Substitutions in a nanobody against human gamma-glutamylcyclotransferase

The target is human gamma-glutamylcyclotransferase: MANSGCKDVTGPDEESFLYFAYGSNLLTERIHLRNPSAAFFCVARLQDFKLDFGNSQGKTSQTWHGGIATIFQSPGDEVWGVVWKMNKSNLNSLDEQEGVKSGMYVVIEVKVATQEGKEITCRSYLMTNYESAPPSPQYKKIICMGAKENGLPLEYQEKLKAIEPNDYTGKVSEEIEDIIKKGETQTL

The starting nanobody, numbered sequentially rather than by an antibody scheme, is: DVQLVESGGGLVQAGGSLRLSCAASGFTFSTYAMYWGRQAPGKGREWVSGIFTPGGLKAYASSVKGRFTISRDNAKNTLYLQMNNLKPEDTALYYCARRDEESKSPGALYWGQGTQVTVSS

Predicted structure:
């Protein structure tokens, strides 16, 4: 059973901020592809929201070929994720990666709770104009790998595994295909 | 009989301010996240801002962050958008919205009729 989740409960300093990830950036190797200095901070829960997958602005992701993760207000539900400590110098880059200027995602400041119940404030992202759509098998796989690697609650991991993916059978990027292959080899 | 009625639009010079209101009825206002969107001439409708429950978390499109402030008064069933430092590109029909309970998609919104904002240079 994982420790209470946080490596450092003092929170961010003047040169850093906290980022709550609930999609593909749950996986360390994935977030490090474009954010190599991202540091694991803790596992946390966002109350009264629910995970969904969708096509932002009516467009299917060309990276993932399926719905991509978002959250929506849903009283009584919860979303588990990983909190990453990020350098403030990377804030604009992260917003660009999330397509904030084009309106793919918008920035939201969320209050999440550690497994001990301590509340922390994090930057996060959600889609505001989307149509629900299932994720691709690769996108779901990356999410499930991250949830397992970073020790999200087992009941939540089972909920993620139960998500029905679409029928995409092609490939995603070579980097992502390699990450998935490594994970499959490790289970052998 | 859900109704969302926007008001407070008008003509304003660049750099000016306006405050939009949205009167809500036919549902329990305090339990819904509420949103503002806008539609400029010749463009699709775009999301502008949202305020969530509980806790009153707020989110803004990058084009308006730092200039617009969303707020609500649950006792009056009213949503507000304070718009400061207005620019010609803010010219649009502004709508308030809540989640469309008739849709299977949680991302689908029920929109009001809109109020016109025109920013002159």
């Amino acid at each position: 059973m994982a420790n209470s989740g946080c490596k450092d409960v003092t929170g961010p300093d003047e040169e850093s901020f906290l980022y709550f990830a609930y999609g593909s950036n749950l996986l360390t190797e994935r977030i490090h592809l474009r954010n190599p200095s991202a540091a694991f901070f803790c596992v946390a829960r966002l109350q009264d929201f629910k995970l969904d997958f969708g096509n932002s602005q009516g467009k299917t992701s060309q990276t993932w070929h399926g719905g991509i993760a978002t959250i929506f207000q849903s009283p009584g539900d919860e979303v588990w994720g990983v909190v990453w400590k990020m350098n403030k110098s990377n804030l604009n880059s992260l917003d660009e990666q999330e397509g904030v200027k084009s309106g793919m995602y918008v920035v939201i400041e969320v209050k999440v709770a550690t497994q001990e119940g301590k509340e922390i404030t994090c930057r996060s992202y959600l889609m505001t104009n989307y149509e629900s759509a299932p994720p691709s098998p690769q996108y779901k796989k990356i999410i499930c790998m991250g949830a397992k690697e970073n020790g999200l609650p087992l009941e939540y991991q089972e909920k993620l595994k139960a998500i029905e993916p679409n029928d995409y059978t092609g490939k995603v990027s070579e980097e992502i295909e390699d990450i998935i292959k490594k994970g499959e080899t490790q289970t052998l | 009989d859900v109704q969302l009625v926007e008001s407070g639009g008008g003509l304003v010079q660049a750099g000016g301010s306006l405050r939009l209101s949205c009167a809500a009825s036919g549902f329990t206002f305090s339990t819904y996240a509420m949103y503002w969107g806008r539609q400029a001439p010749g463009k699709g409708r775009e999301w502008v801002s949202g305020i969530f429950t509980p806790g009153g978390l707020k989110a803004y499109a990058s084009s308006v962050k730092g200039r617009f402030t969303i707020s609500r008064d649950n006792a009056k069933n009213t949503l507000y958008l304070q718009m400061n430092n207005l620019k010609p590109e803010d010219t649009a029909l502004y709508y308030c919205a809540r989640r469309d309970e008739e849709s299977k998609s949680p991302g689908a919104l029920y929109w009001g009729q809109g109020t016109q904002v025109t920013v002159s240079s």

All binding verdicts here come from assessing predicted structures, so structures and outcomes alike are computed, not measured.

The first mutant carries T53S and P54K in the binder's CDR2 loop, and prediction places it far below the parent sequence, meaning the best design so far. In the parent, T53 hydrogen-bonds to target Q73 through both backbone and side chain, while P54 rests against target D48. The mutant has no reliable binding pose. Serine keeps the hydroxyl and lysine could complement aspartate, but losing both a branched residue and a rigid proline may loosen the loop.

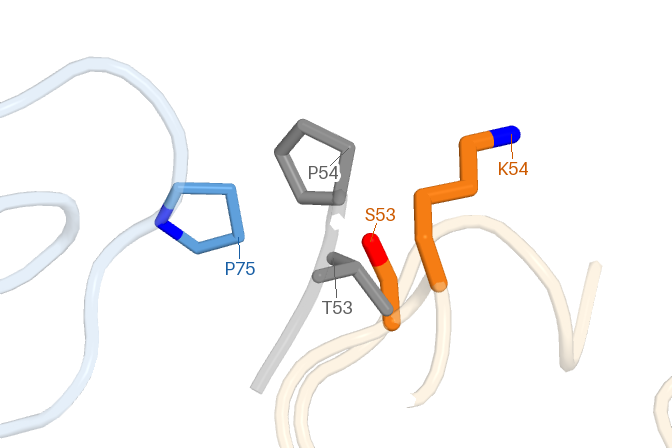
T53S and P54K with target P75, the old binder overlaid on the new pose; old side chains are gray, new ones orange and target residues blue. The close-ups each come from a single predicted structure, whose polar contacts are dashed; the text goes by what most predictions agree on, which may be fewer bonds.

With Y32S in CDR1 and P106R in CDR3, predicted affinity improves. Binder position 32 only grazes target Q73 before and after. R106 keeps proline's packing against target D52 and F72, adding a salt bridge to D52 and a backbone hydrogen bond to target S132. Binder L57 and R99 gain contact with target F49 and F72, respectively, although binder S105 loses one hydrogen bond to S132. The charge pair is a plausible contributor, but neither substitution is tested alone. Both enter the parent sequence.

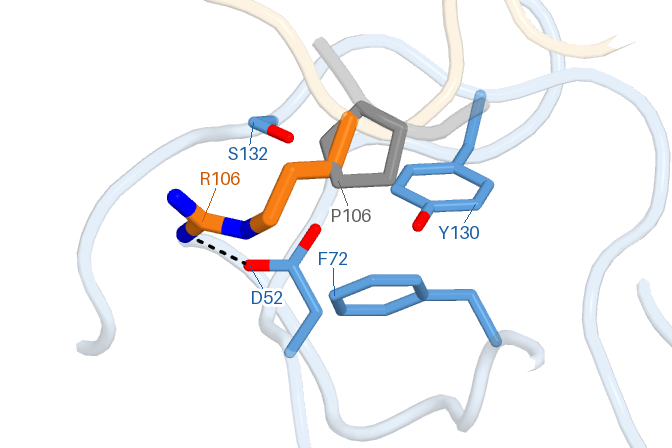
P106R with target D52, F72, Y130 and S132.

For A33E in CDR1 and F52H in CDR2, the expected result is much worse binding. The parent's A33 lies against target Q73, while its F52 contacts Q73 and the hydrophobic target residues F49, I108 and L126. The mutant cannot be placed with confidence. Glutamate may crowd a space suited to alanine, and the more polar histidine may be a poor partner for that hydrophobic patch.

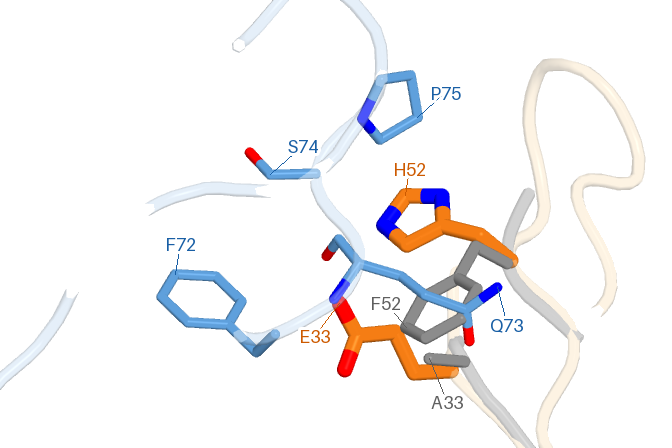
A33E and F52H with target F72, Q73, S74 and P75, the old binder overlaid on the new pose.

The mutant combining S32L in CDR1 with L57W in CDR2 shows greatly reduced predicted binding. L32, like serine, hardly reaches target Q73. W57 keeps leucine's contact with target F49 and extends to L46, V110 and K111. Elsewhere, the backbone hydrogen bond to Q73 shifts from binder T31 to A33, and binder R106 loses its salt bridge and sits near the like-charged target K50. These changes suggest that extra packing at one site can be outweighed by disturbance at another.

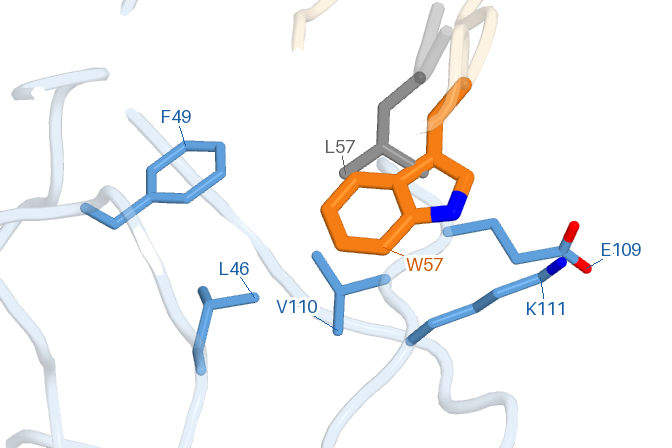
L57W with target L46, F49, E109, V110 and K111.

Given P54T in CDR2 and G107D in CDR3, the nanobody is predicted to bind far worse. In the parent, P54 meets target D48 and Q73, and G107 brushes target Y130 and S132. No dependable pose emerges for the mutant. Proline restricts a backbone, whereas glycine permits unusual turns, so either replacement could reshape its loop.

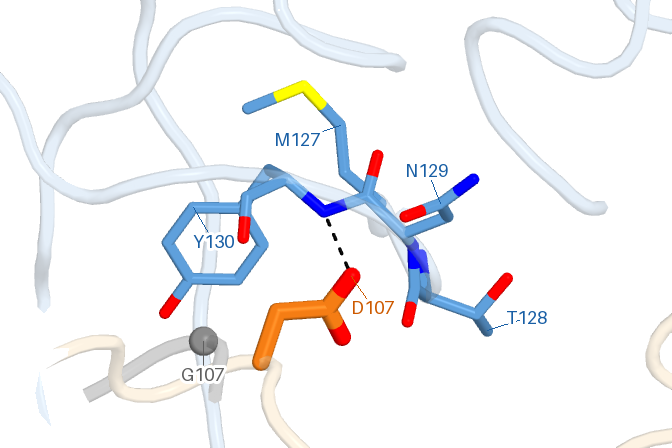
G107D with target M127, T128, N129 and Y130.

Modelling ranks S32Y with F52H far below the parent sequence. The mutant's placement is too uncertain to show what replaces the light contact of binder S32 with target Q73, or the hydrophobic packing of binder F52. Tyrosine at 32 is compatible with a defined interface in the starting design, whereas both mutants containing H52 lack one. Suspicion therefore falls on F52H, although it is not isolated.

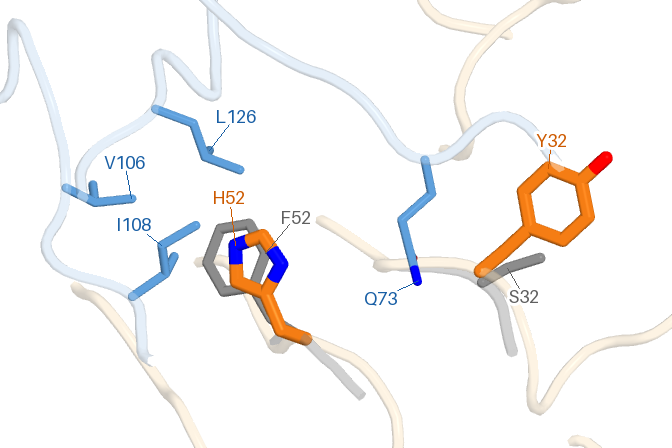
S32Y and F52H with target Q73, V106, I108 and L126, the old binder overlaid on the new pose.

With T31H in CDR1 and R106M in CDR3, computed affinity is severely compromised. H31 retains threonine's hydrogen bond to target Q73, as a backbone interaction can. M106 preserves the packing on target D52 and F72 and the backbone bond to target S132, but cannot form a salt bridge. Binder S105 regains a bond to S132, while binder L57, A59 and R99 lose contact with target F49, I108 and F72, respectively. The decline may reflect this wider loosening as well as the missing charge.

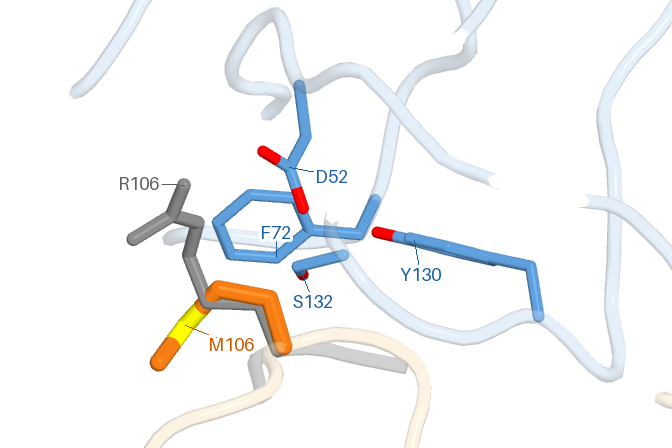
R106M with target D52, F72, Y130 and S132.

For the CDR3 pair R106M and G107S, the forecast is much weaker binding. Methionine removes the charge that pairs with target D52, and serine adds a side chain where glycine skims target Y130 and S132. With no trustworthy pose, the new contacts are unknown, but changing adjacent residues may distort this turn.

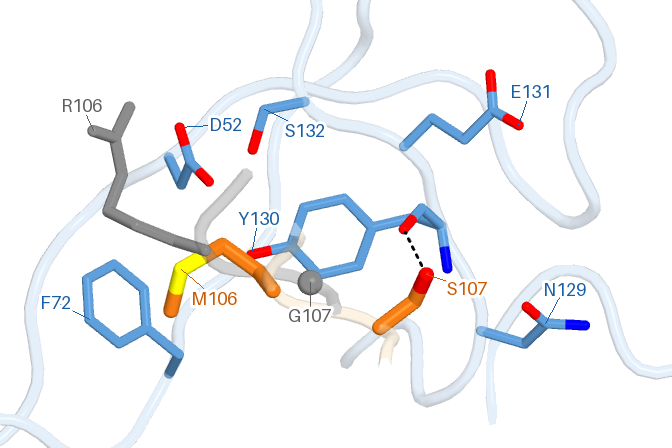
R106M and G107S with target D52, F72, N129, Y130, E131 and S132.

The R99M and R106M mutant shows sharply reduced binding in the model. Both CDR3 arginines of the parent lie against target F72, and R106 also pairs with target D52. Methionine offers a long, flexible side chain without arginine's charge or hydrogen-bond donors. That loss may matter, although the mutant yields no convincing complex in which to check it.

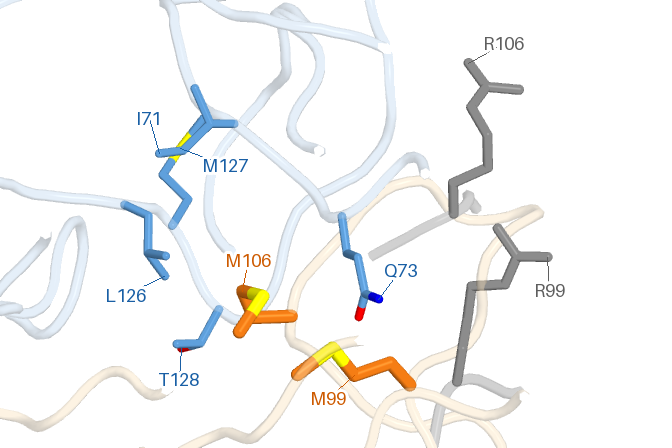
R99M and R106M with target I71, Q73, L126, M127 and T128, the old binder overlaid on the new pose.

Carrying F52Y and A59K in CDR2, the nanobody is expected to bind far worse. The parent's F52 and A59 both touch target I108, with F52 also reaching target F49, Q73 and L126. The mutant's pose is unresolved. A hydroxyl and a charged amine are both costly to bury without polar partners, so either could be unwelcome on this largely hydrophobic surface.

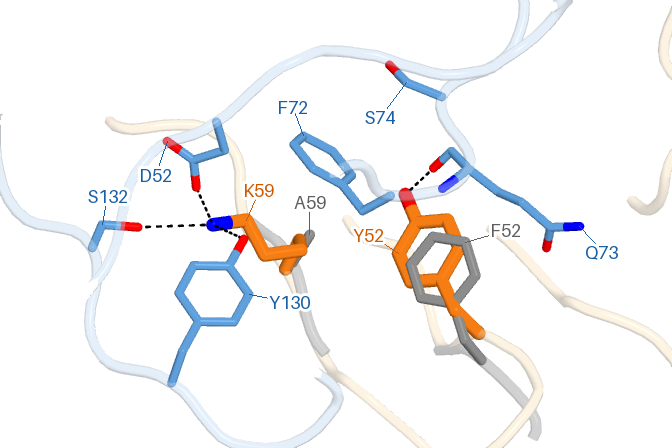
F52Y and A59K with target D52, F72, Q73, S74, Y130 and S132, the old binder overlaid on the new pose.

Prediction puts T53H in CDR2 with R99L in CDR3 far below the parent sequence. Binder T53 packs against and hydrogen-bonds to target Q73, and binder R99 leans on target F72. Neither replacement can be located reliably. Histidine may be too bulky to reproduce threonine's geometry, and leucine lacks arginine's reach and charge.

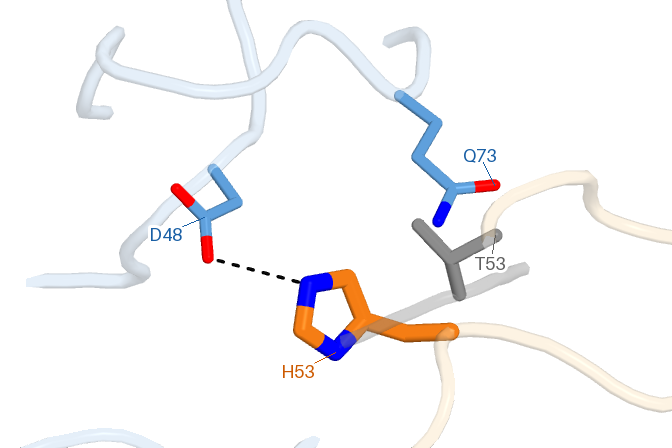
T53H with target D48 and Q73.

With A33T in CDR1 and K58F in CDR2, predicted affinity falls steeply. The parent's A33 sits against target Q73, while its K58 makes only glancing contact with target I108. The mutant has no well-defined pose, so contacts do not explain the result. As with A33E, crowding near Q73 is one possibility.

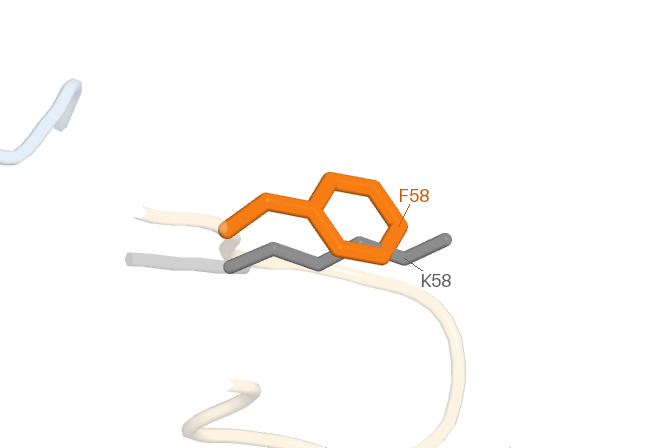
K58F, with no target residue close enough to be drawn.

For P54E in CDR2 and S105T in CDR3, the expectation is much poorer binding. In the parent, P54 contacts target D48 and Q73, and S105 hydrogen-bonds to the backbone of target S132. The new arrangement is uncertain. Glutamate might be repelled by D48, but mutants with lysine or threonine at 54 also fare badly, making loss of proline's shape the more general inference. An effect of S105T cannot be excluded.

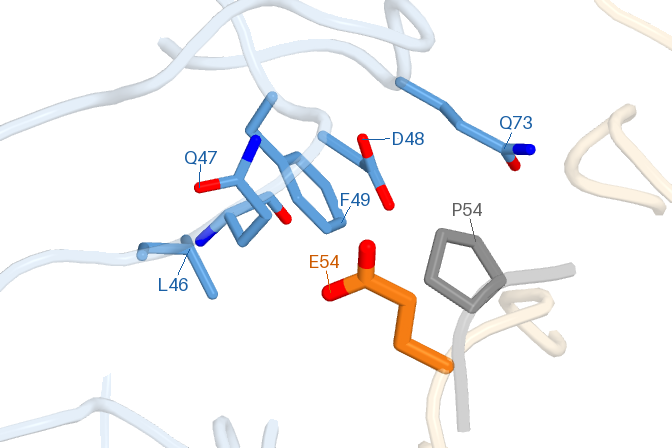
P54E with target L46, Q47, D48, F49 and Q73.

The mutant with G55Q in CDR2 and R106P in CDR3 shows improved predicted binding. G55 has no consistent target contact, and Q55 only brushes target Q47 and D48. The restored P106 still packs against target D52 and F72 but gives up arginine's salt bridge and backbone bond, while binder S105 recovers a hydrogen bond to target S132. These contacts do not readily explain the gain, but they show that the salt bridge is dispensable in this setting. Both substitutions pass into the parent sequence, which retains S32.

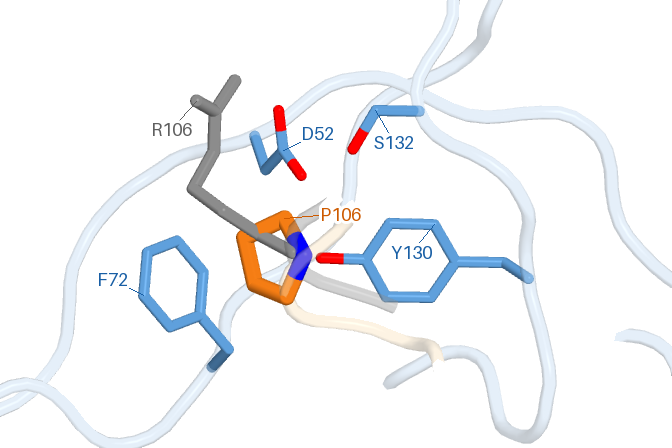
R106P with target D52, F72, Y130 and S132.

Given T31K in CDR1 and L57I in CDR2, the nanobody is predicted to bind slightly better. K31 keeps the backbone hydrogen bond to target Q73, and I57 covers target F49, I108 and V110, as leucine does in the parent. Binder Q55 now lies against target K111 and hydrogen-bonds to its backbone, while binder F52 and A59 lose contact with I108. A small resettling of CDR2 may account for the modest gain. Both substitutions are carried forward.

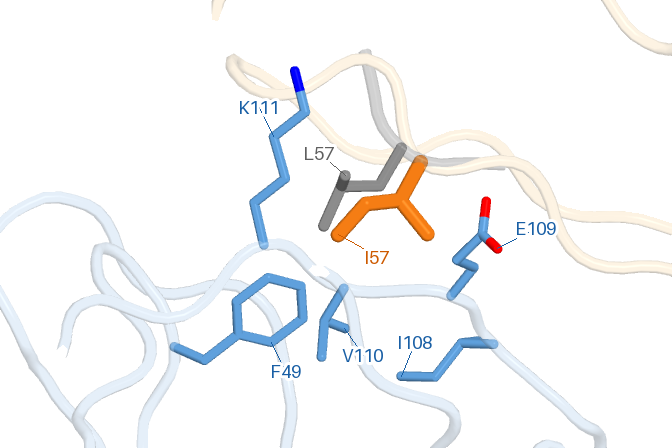
L57I with target F49, I108, E109, V110 and K111.

Modelling places A33H in CDR1 with A108Y in CDR3 far below the parent sequence. Binder A33 fits against target Q73, and binder A108 scarcely meets target Y130. With rings replacing both methyl groups, no credible pose is found. Glutamate, threonine and histidine at 33 all accompany large losses, suggesting a size limit, although each comes with a second substitution.

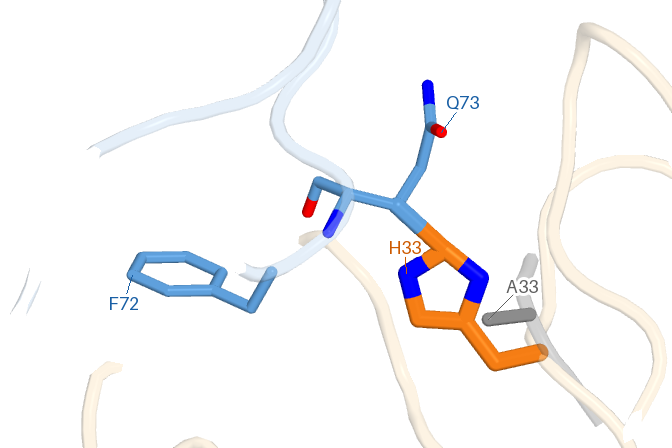
A33H with target F72 and Q73.

With Q55W and I57Y in CDR2, computed affinity is essentially unaltered. W55 exchanges glutamine's contacts with target K111 for packing on target Q47 and a hydrogen bond to target D48. Y57 keeps isoleucine's partners, adds target L46 and K111, and takes over the bond to the K111 backbone. Binder F52 and A59 regain target I108, while binder P54 loses D48. The larger side chains bring no evident net benefit, and the parent sequence stands.

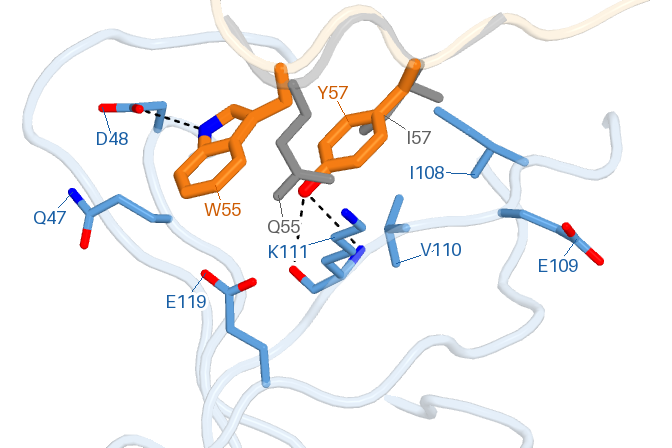
Q55W and I57Y with target Q47, D48, I108, E109, V110, K111 and E119.

The best design overall carries T31K, Y32S, G55Q and L57I. Its interface is modelled with confidence, and its predicted binding is far better than that of the starting nanobody.

Its sequence is: DVQLVESGGGLVQAGGSLRLSCAASGFTFSKSAMYWGRQAPGKGREWVSGIFTPQGIKAYASSVKGRFTISRDNAKNTLYLQMNNLKPEDTALYYCARRDEESKSPGALYWGQGTQVTVSS

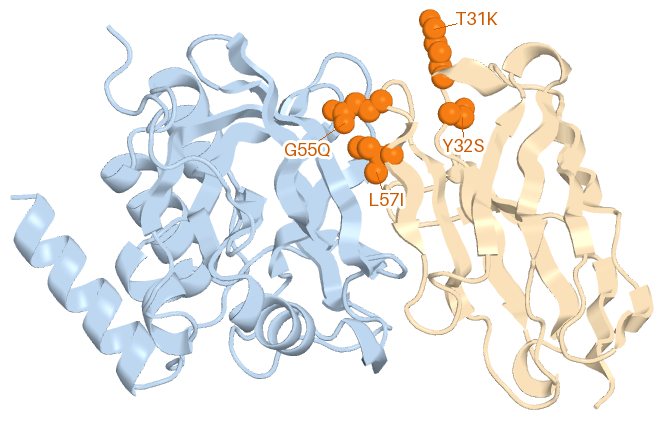
The whole final complex, with the target pale blue, the binder pale orange and the side chains that differ from the start as orange spheres.

The predictions favor a binder that fits closely around target Q73, using backbone hydrogen bonds from positions 31 and 53 and a small alanine at 33. Threonine and lysine both serve at 31, while T53 and P54 appear best retained. On the target's hydrophobic surface, they favor phenylalanine at binder 52 against F49 and L126, and an aliphatic residue such as isoleucine at 57 against F49, I108 and V110. Tyrosine at 57 does about as well when paired with W55. Binder framework residue W47, never varied, covers target V106 and T128, and glutamine at binder 55 can reach the backbone of target K111. In CDR3, the favored arrangement has R99 against target F72, the small hydroxyl residue S105 bonded to target S132, and proline or arginine at 106 against target D52 and F72.

The predictions disfavor larger residues at binder 33, more polar rings at 52, replacement of P54 or G107, and methionine at 106. Each of these cautions is inferred from paired substitutions. Together they suggest that preserving loop shape and close fit matters more against this target than adding bulk.